Researcher: The target is an Activator of Hsp90 ATPase homologue 1/2-like C-terminal domain-containing protein from an unclassified Bacteriovorax.

Its sequence, possibly a single domain, is: MEYHTKKRFNVRPNELFEDFSNFAKMQSWMIKDDSMRTNINADFSPGGKYHFEMVSDIGDISHYYGEYTSIYPNRHIDMVWNDGEVKDTLVTLDFVENERHGTTLLLTHANLPTAISVKHHKEFWRNCLEHLDAYVKKVNAA

The starting 73-residue minibinder is: MELSDEELLFVIDLSVPLGEPLENYRDLVKDMLLEIDDDDDDDIDVVMIYDDDRRRGRRRIRLYFFRYRRRRR

The predicted pose of the binder on its target:
């Protein structure tokens, strides 16, 4: 089963891509809700491994880990994605420039094993992408 | 989280040969998402489900298109 979404951002592809490739930036927005903090240890290169730790306000830790299988600067990221619920799933990000030099982000989460895992990861990505939208708006307003 | 903010728009239901690369339908979904009128504000989500009928050499592919409204702050 697969989940797909798109989201538009008023920044160029290189700027939005840096929100994923610069882990200080990514740690600022890659959270499910405002009470959480995320720590990232990653090698942002083809074949590089990543580990995201998302920590709740009561100390619970969620782990998201895998490997970047493909990176095309400012255009595309492929990741093998593992977490506490699913193993060997695929996350794809495409950064598509739109007419006003903004970016449409296409996100795919493939190889999800069950309808419940689709529901949970759909909610996960929606929450994270809402924080990314807020982050982009905040940074660009400065 | 907000099931009340999600609305099913339509379903595309396909029967294709098992030999058809699944990537063709992933690409189709991406193209459709890019072409959807971006008049605003609501996110469009797709759930893709596929089932194989090995007796018939067919794959059923269902694409569920949802409109999702974000909560404001």
């Amino acid at each position: 089963m697969e989940y797909h979404t798109k989201k538009r951002f008023n920044v160029r592809p290189n700027e939005l891509f840096e929100d994923f490739s610069n882990f200080a930036k990514m740690q600022s927005w890659m959270i499910k809700d405002d009470s959480m903090r995320t720590n990232i240890n990653a090698d942002f290169s083809p074949g590089g491994k990543y580990h995201f730790e998302m920590v709740s306000d009561i100390g619970d830790i969620s782990h998201y880990y895998g490997e970047y299988t493909s990176i095309y600067p400012n255009r595309h990221i492929d990741m093998v994605w593992n977490d506490g619920e699913v193993k060997d799933t695929l996350v794809t990000l495409d950064f598509v420039e739109n007419e006003r030099h903004g970016t449409t982000l296409l996100l795919t989460h493939a190889n999800l094993p069950t309808a419940i895992s689709v529901k949970h990861h759909k909610e996960f990505w929606r929450n994270c992408l809402e924080h990314l939208d807020a982050y982009v708006k905040k940074v660009n307003a400065a | 989280m907000e099931l009340s903010d999600e609305e099913l728009l339509f379903v595309i239901d396909l029967s294709v040969p098992l030999g058809e690369p699944l990537e063709n339908y992933r690409d189709l979904v991406k193209d459709m998402l890019l072409e959807i009128d971006d008049d605003d504000d609501d996110d469009i989500d797709v759930v893709m489900i596929y089932d194989d009928d090995r007796r018939r050499g067919r794959r059923r592919i269902r694409l569920y298109f949802f409109r999702y409204r974000r909560r404001r702050r």

Where does it sit?

Modeller: Its second strand pairs with the target's first at Glu2 and His4, its helix covers the neighbouring sheet, and other side chains reach a target helix around Arg126. These structures are computed, as is every verdict on whether binding rises, falls or holds; none is measured.

Researcher: With the starting binder as the current lead, is methionine in place of Leu33, plus alanine in place of Tyr50, worth synthesizing for tighter binding?

Modeller: Probably not; predicted binding looks unchanged. On the binder's helix, flexible Met33 still lies against target His4 and Thr5, trading Leu106 for packing on Lys6. Tyr50 only grazes the target, so alanine apparently sacrifices little.

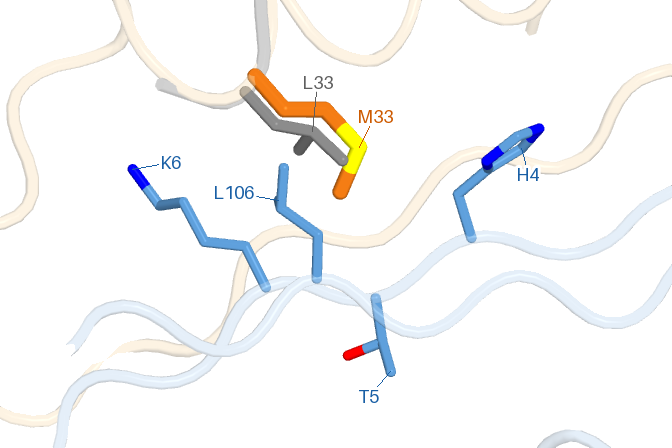
Methionine in place of Leu33 beside target His4, Thr5, Lys6 and Leu106, with the old side chain gray, the new orange and the target's residues blue. Only one of the repeated predictions is pictured each time, with dashes for its possible hydrogen bonds; a bond that most other predictions lack is treated as absent in the text.

Researcher: What happens to binding with arginine in place of Tyr50 and leucine in place of Tyr68?

Modeller: It is predicted to stay put. Arg50 finds no lasting partner. On the third strand, Leu68 rests against target Arg126 as tyrosine does, suggesting that contact needs no ring.

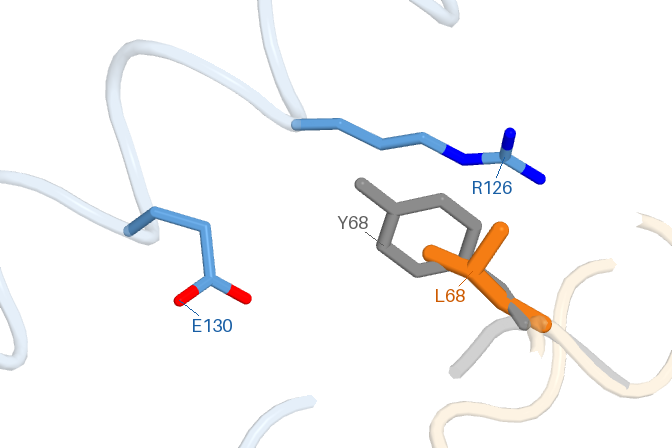
Leucine in place of Tyr68, near target Arg126 and Glu130.

Researcher: Is valine in place of Leu22, with lysine in place of Arg70, likely to make the binder stickier?

Modeller: No, modelled binding is about the same. Helix position 22 only brushes target Glu2 either way. Loop position 70 stops packing against target Glu130 and keeps a positive charge near target Lys7.

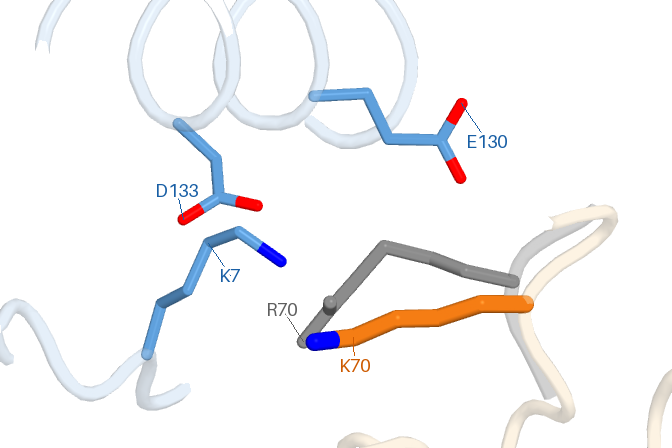
Lysine in place of Arg70, near target Lys7, Glu130 and Asp133.

Researcher: With tyrosine in place of Ile36 and tryptophan in place of Val46, would the binder hold on more firmly?

Modeller: No, far less firmly, by prediction. Trp46 keeps the backbone pairing with target His4, and Tyr36, in a loop, gains a backbone hydrogen bond to target Lys6, so the contacts don't explain it. Either large ring might be hard to accommodate.

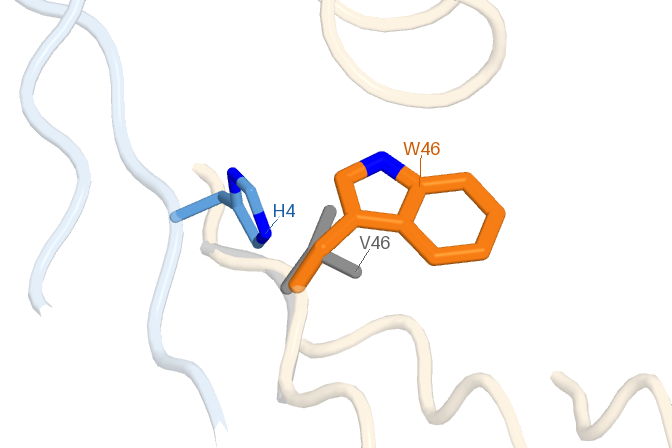
Tryptophan in place of Val46, beside target His4.

Researcher: In which direction do aspartate in place of Glu6 and tryptophan in place of Tyr68 push binding?

Modeller: Nowhere much, as computed. On the first strand, the shorter Asp6 keeps a salt bridge to target Arg126 but loses the one to Lys122. Trp68 preserves the packing against that same arginine.

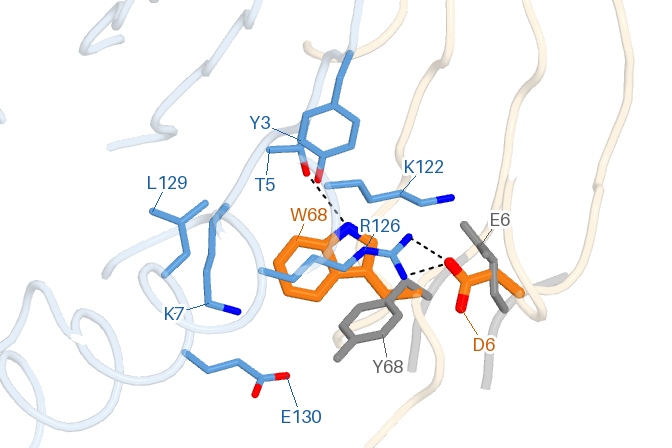
Tryptophan in place of Tyr68 and aspartate in place of Glu6, around target Lys122, Arg126 and Glu130.

Researcher: Is histidine in place of Val46, with alanine in place of Val47, worth making for tighter binding?

Modeller: No, it is predicted to bind far worse. In the current lead, Val46 pairs with target His4 and Val47 touches target Val118; this design has no reliable placement. Valine favors strands, so losing both might unsettle the pairing strand.

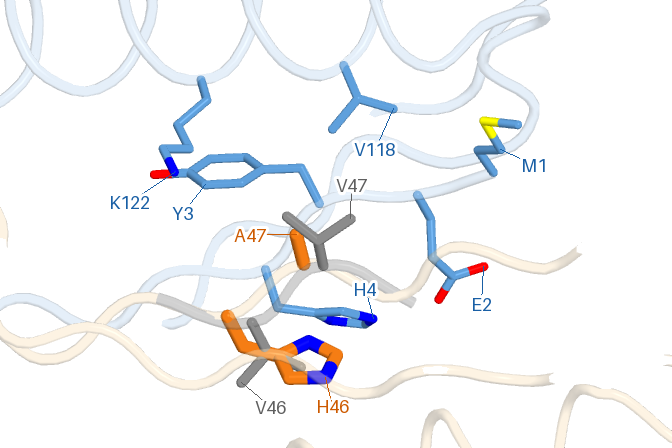
Histidine in place of Val46 and alanine in place of Val47, near target Glu2, His4 and Val118.

Researcher: What becomes of binding with glutamate in place of Lys30 and glutamine in place of Tyr50?

Modeller: It is expected to fall sharply, and no convincing complex emerges. Lys30, on the helix, forms a salt bridge with target Asp94, which glutamate would probably repel. Position 50 has tolerated other swaps, making it the weaker suspect.

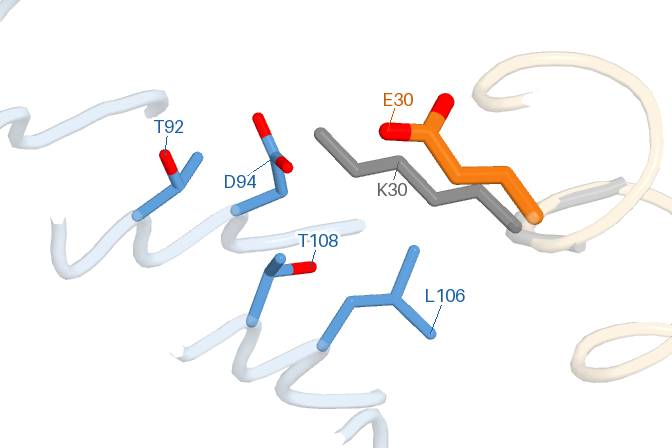
Glutamate in place of Lys30, laid onto the current lead's pose near target Asp94 and Leu106.

Researcher: Are lysines in place of Arg70 and Arg71 likely to make it stickier?

Modeller: No, predicted binding is unchanged. Lys70 gains a salt bridge with target Glu130 but remains near the target's positive Lys7, perhaps limiting the benefit. Position 71 loses only a glancing contact.

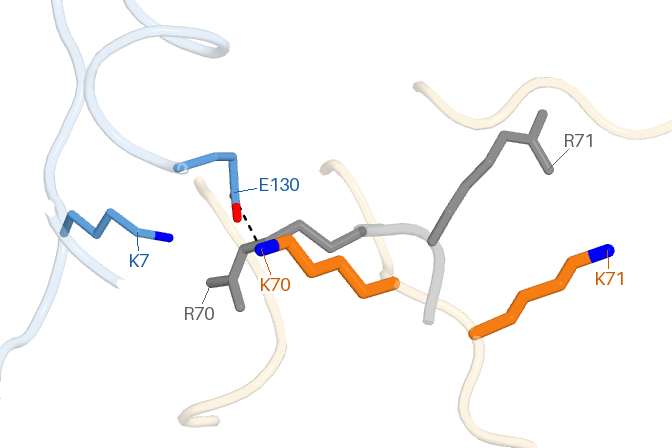
Lysines in place of Arg70 and Arg71 near target Lys7 and Glu130, with the old binder laid onto the new pose.

Researcher: Would arginine in place of Lys30 and isoleucine in place of Leu33 give a firmer hold?

Modeller: No, the computed hold is weaker. Arg30 stays positive yet loses the bridge to target Asp94. Ile33, branched nearer its backbone, packs against target Lys6 instead of His4, Thr5 and Leu106. Shape may matter at either position.

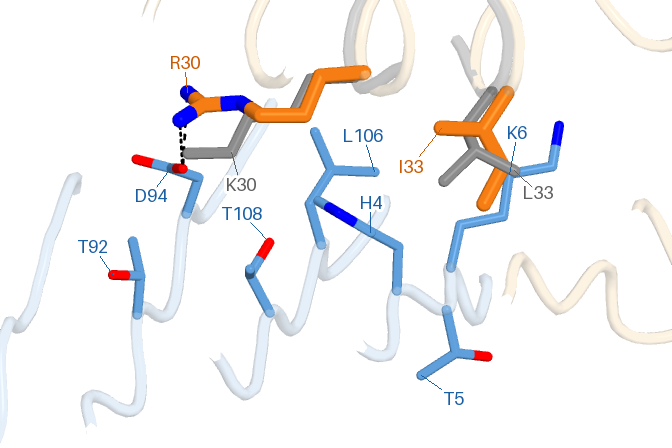
Isoleucine in place of Leu33 and arginine in place of Lys30, near target His4, Lys6, Asp94 and Leu106.

Researcher: Which way do leucine in place of Glu6 and proline in place of Arg26 push binding?

Modeller: Steeply downward in the prediction, with no dependable docking. The swaps remove the charges that link Glu6 to target Lys122 and Arg126, and Arg26 to target Glu2. Proline may also distort the binder's helix.

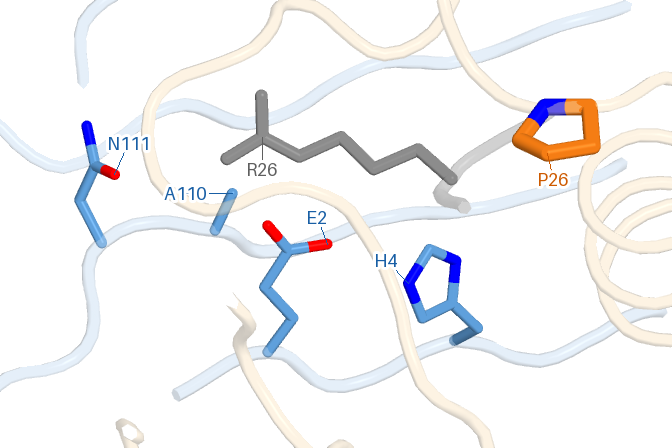
Proline in place of Arg26, laid onto the current lead's pose near target Glu2 and His4.

Researcher: Does lysine in place of Arg26, with alanine in place of Lys30, merit synthesis?

Modeller: No, its predicted binding is much worse. Lys26 keeps the salt bridge to target Glu2 but leaves His4, while Ala30 cannot pair with target Asp94 and scarcely reaches Leu106. The bridge from binder Asp38 to target Arg8 also goes, so several losses could contribute.

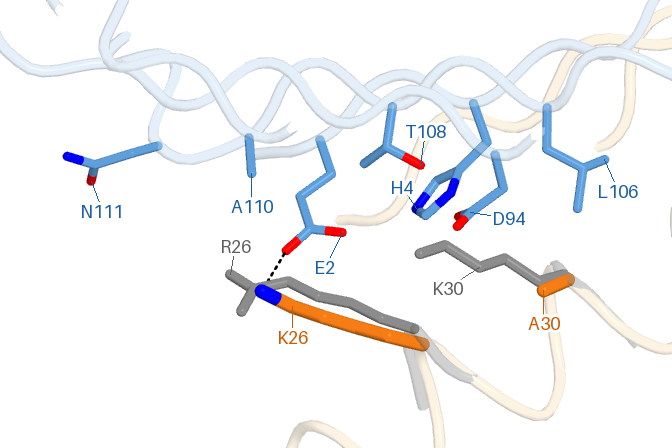
Lysine in place of Arg26 and alanine in place of Lys30, near target Glu2, His4, Asp94 and Leu106.

Researcher: What happens with arginine in place of Met48 and phenylalanine in place of Tyr68?

Modeller: Modelled binding drops a long way. Arg48 keeps the strand pairing with target Glu2 and adds a salt bridge, while Phe68 still meets target Arg126. Binder Arg26 loses its contact with target His4, so two arginines may be crowding around Glu2, though the contacts give no clear explanation.

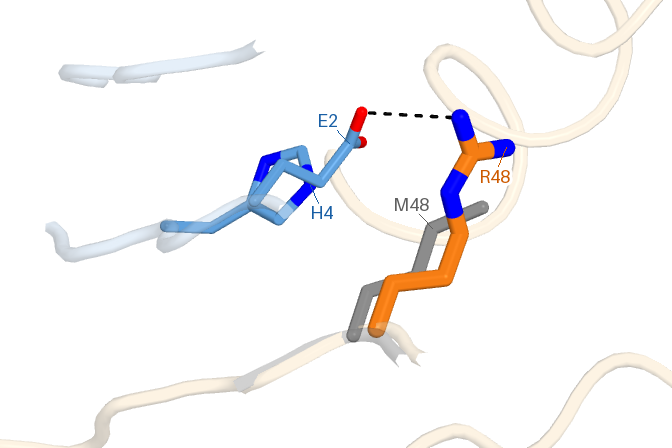
Arginine in place of Met48, beside target Glu2 and His4.

Researcher: Is the binder stickier with asparagine in place of Lys30 and alanine in place of Val47?

Modeller: No, it is predicted to be less sticky. Neutral Asn30 hydrogen-bonds to target His4 but gives up Asp94, and Ala47 hardly reaches target Val118. The missing salt bridge fits the other swaps at position 30, without being isolated here.

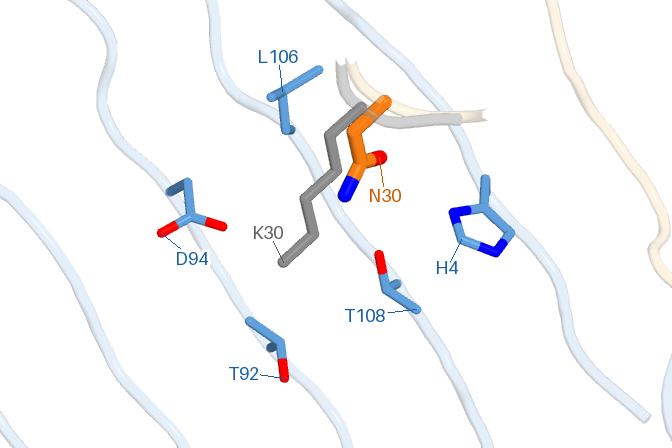
Asparagine in place of Lys30, near target His4, Asp94 and Leu106.

Researcher: Would it grip more firmly with valine in place of Ile36 and phenylalanine in place of Tyr50?

Modeller: No, less firmly, as modelled. Val36 gains a backbone hydrogen bond to target Lys6 and Phe50 settles against target Glu2, neither explaining the decline. Binder Arg70 comes near target Lys137, a possible source of repulsion.

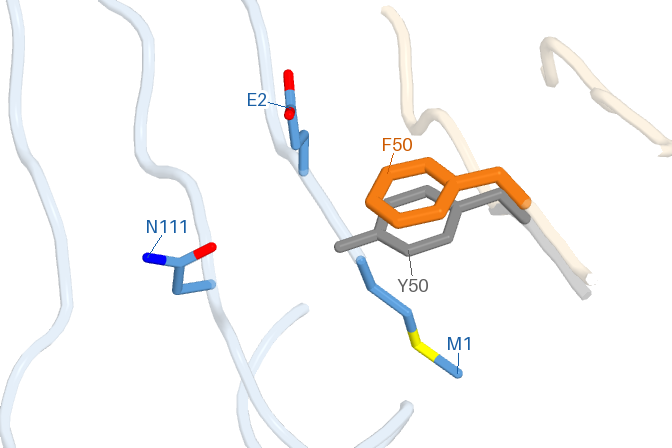
Phenylalanine in place of Tyr50, near target Met1, Glu2 and Asn111.

Researcher: Where do lysine in place of the binder's Met1 and isoleucine in place of Leu22 push binding?

Modeller: Nowhere; it is expected to hold level. Both positions are peripheral: Lys1 has no stable contact, and Ile22, like leucine, merely skims target Glu2. The starting binder remains the current lead.

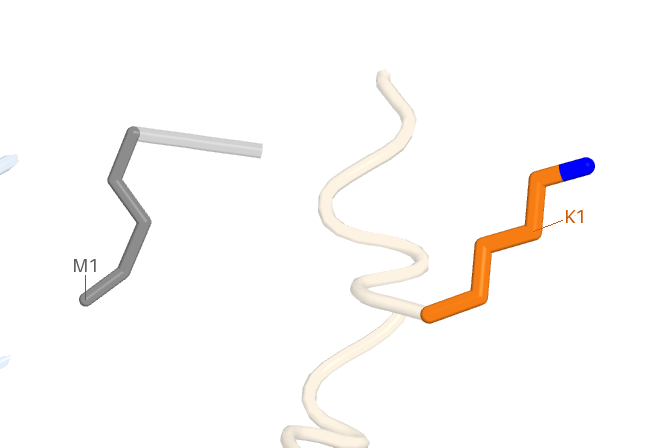
Lysine in place of binder Met1, with the old binder laid onto the new pose.

Researcher: Is threonine in place of Asp38, with isoleucine in place of Val47, worth synthesizing?

Modeller: Yes, likely worth it: predicted binding improves, and this becomes the current lead. In the loop, Thr38 keeps the backbone hydrogen bond to target Arg8 without the salt bridge. Ile47 packs against target Val118 as valine does. The contacts reveal no obvious gain, and neither swap can take the credit alone.

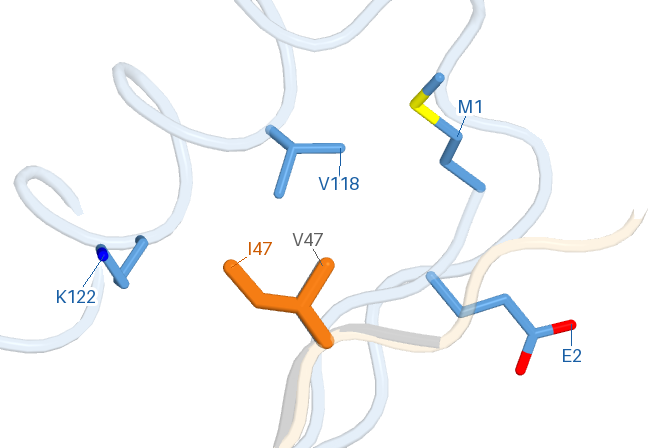
Isoleucine in place of Val47, near target Val118 and Lys122.

Researcher: With those two carried forward, what happens with methionine in place of Leu3 and serine in place of Ile47?

Modeller: Predicted binding goes up, making this the current lead. Position 3 has no steady contact either way, and small, polar Ser47 only grazes target Val118. Binder Asp45 gains packing on target Thr5 and Lys122, and Ile49 on target Ala115, while the binder's helix loses some contact with target Leu106 and Val96. Serine may let the strand settle differently, but its effect isn't isolated.

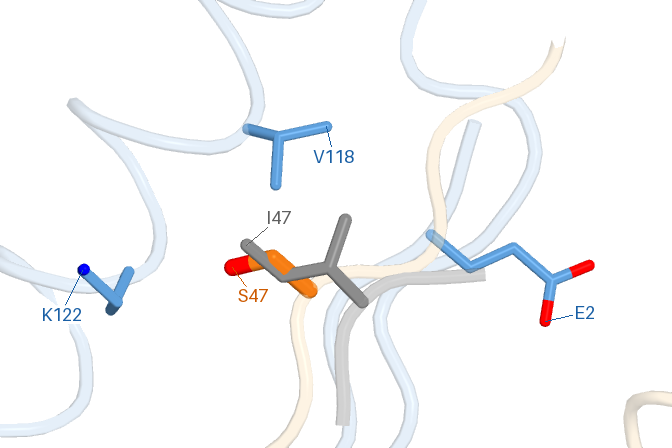
Serine in place of Ile47, near target Glu2, Val118 and Lys122.

Researcher: Is glutamate in place of Leu33, with valine in place of Ile61, likely to make that design stickier?

Modeller: No, far less sticky by prediction, with no trustworthy bound arrangement. Leu33 lies against target His4 and Thr5, where burying a charge is probably costly. Ile61, on the third strand, has no steady target contact, though shortening it could affect the fold.

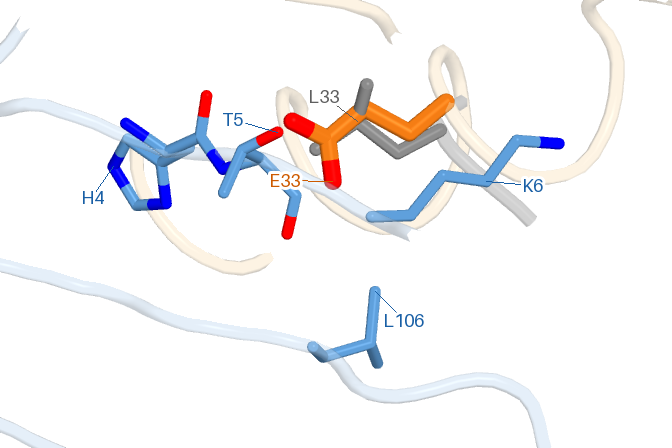
Glutamate in place of Leu33, laid onto the current lead's pose near target His4, Thr5, Lys6 and Leu106.

Researcher: Which design comes out best?

Modeller: The predictions favor the one with methionine in place of Leu3, threonine in place of Asp38 and serine in place of Val47.

Its sequence is: MEMSDEELLFVIDLSVPLGEPLENYRDLVKDMLLEIDTDDDDDIDVSMIYDDDRRRGRRRIRLYFFRYRRRRR

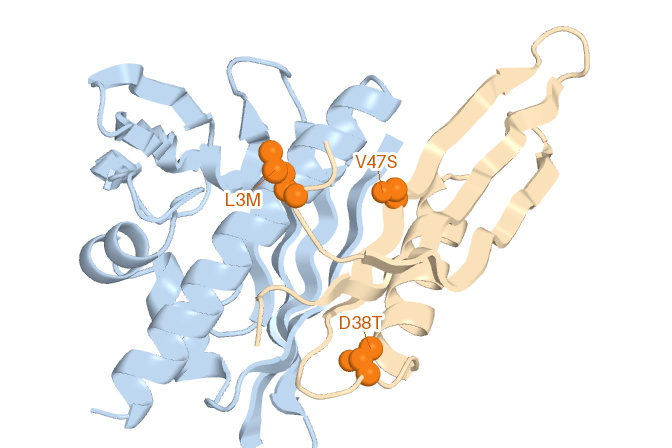
The final complex, target pale blue and binder pale orange, with side chains that differ from the start as orange spheres.

Researcher: So what does this target want from a binder?

Modeller: The predictions favor backbone pairing from binder Val46 and Met48 to target His4 and Glu2, with nonpolar Ile49 against target Ala115 and Val118. Complementary charges surround that strand: binder Arg26 meets target Glu2, Lys30 meets target Asp94, and Glu6 and Asp45 meet target Arg126. On the binder, position 33 suits leucine or methionine, 68 accepts leucine or tryptophan as well as tyrosine, 38 needs no charge, and 47 can be small.

Because the swaps come in pairs, the cautions are inferences. The predictions favor keeping Lys30 and Ile36, and avoiding proline at 26, an acid at 33, rings at 46 and arginine at 48. An extra salt bridge does not by itself promise tighter predicted binding.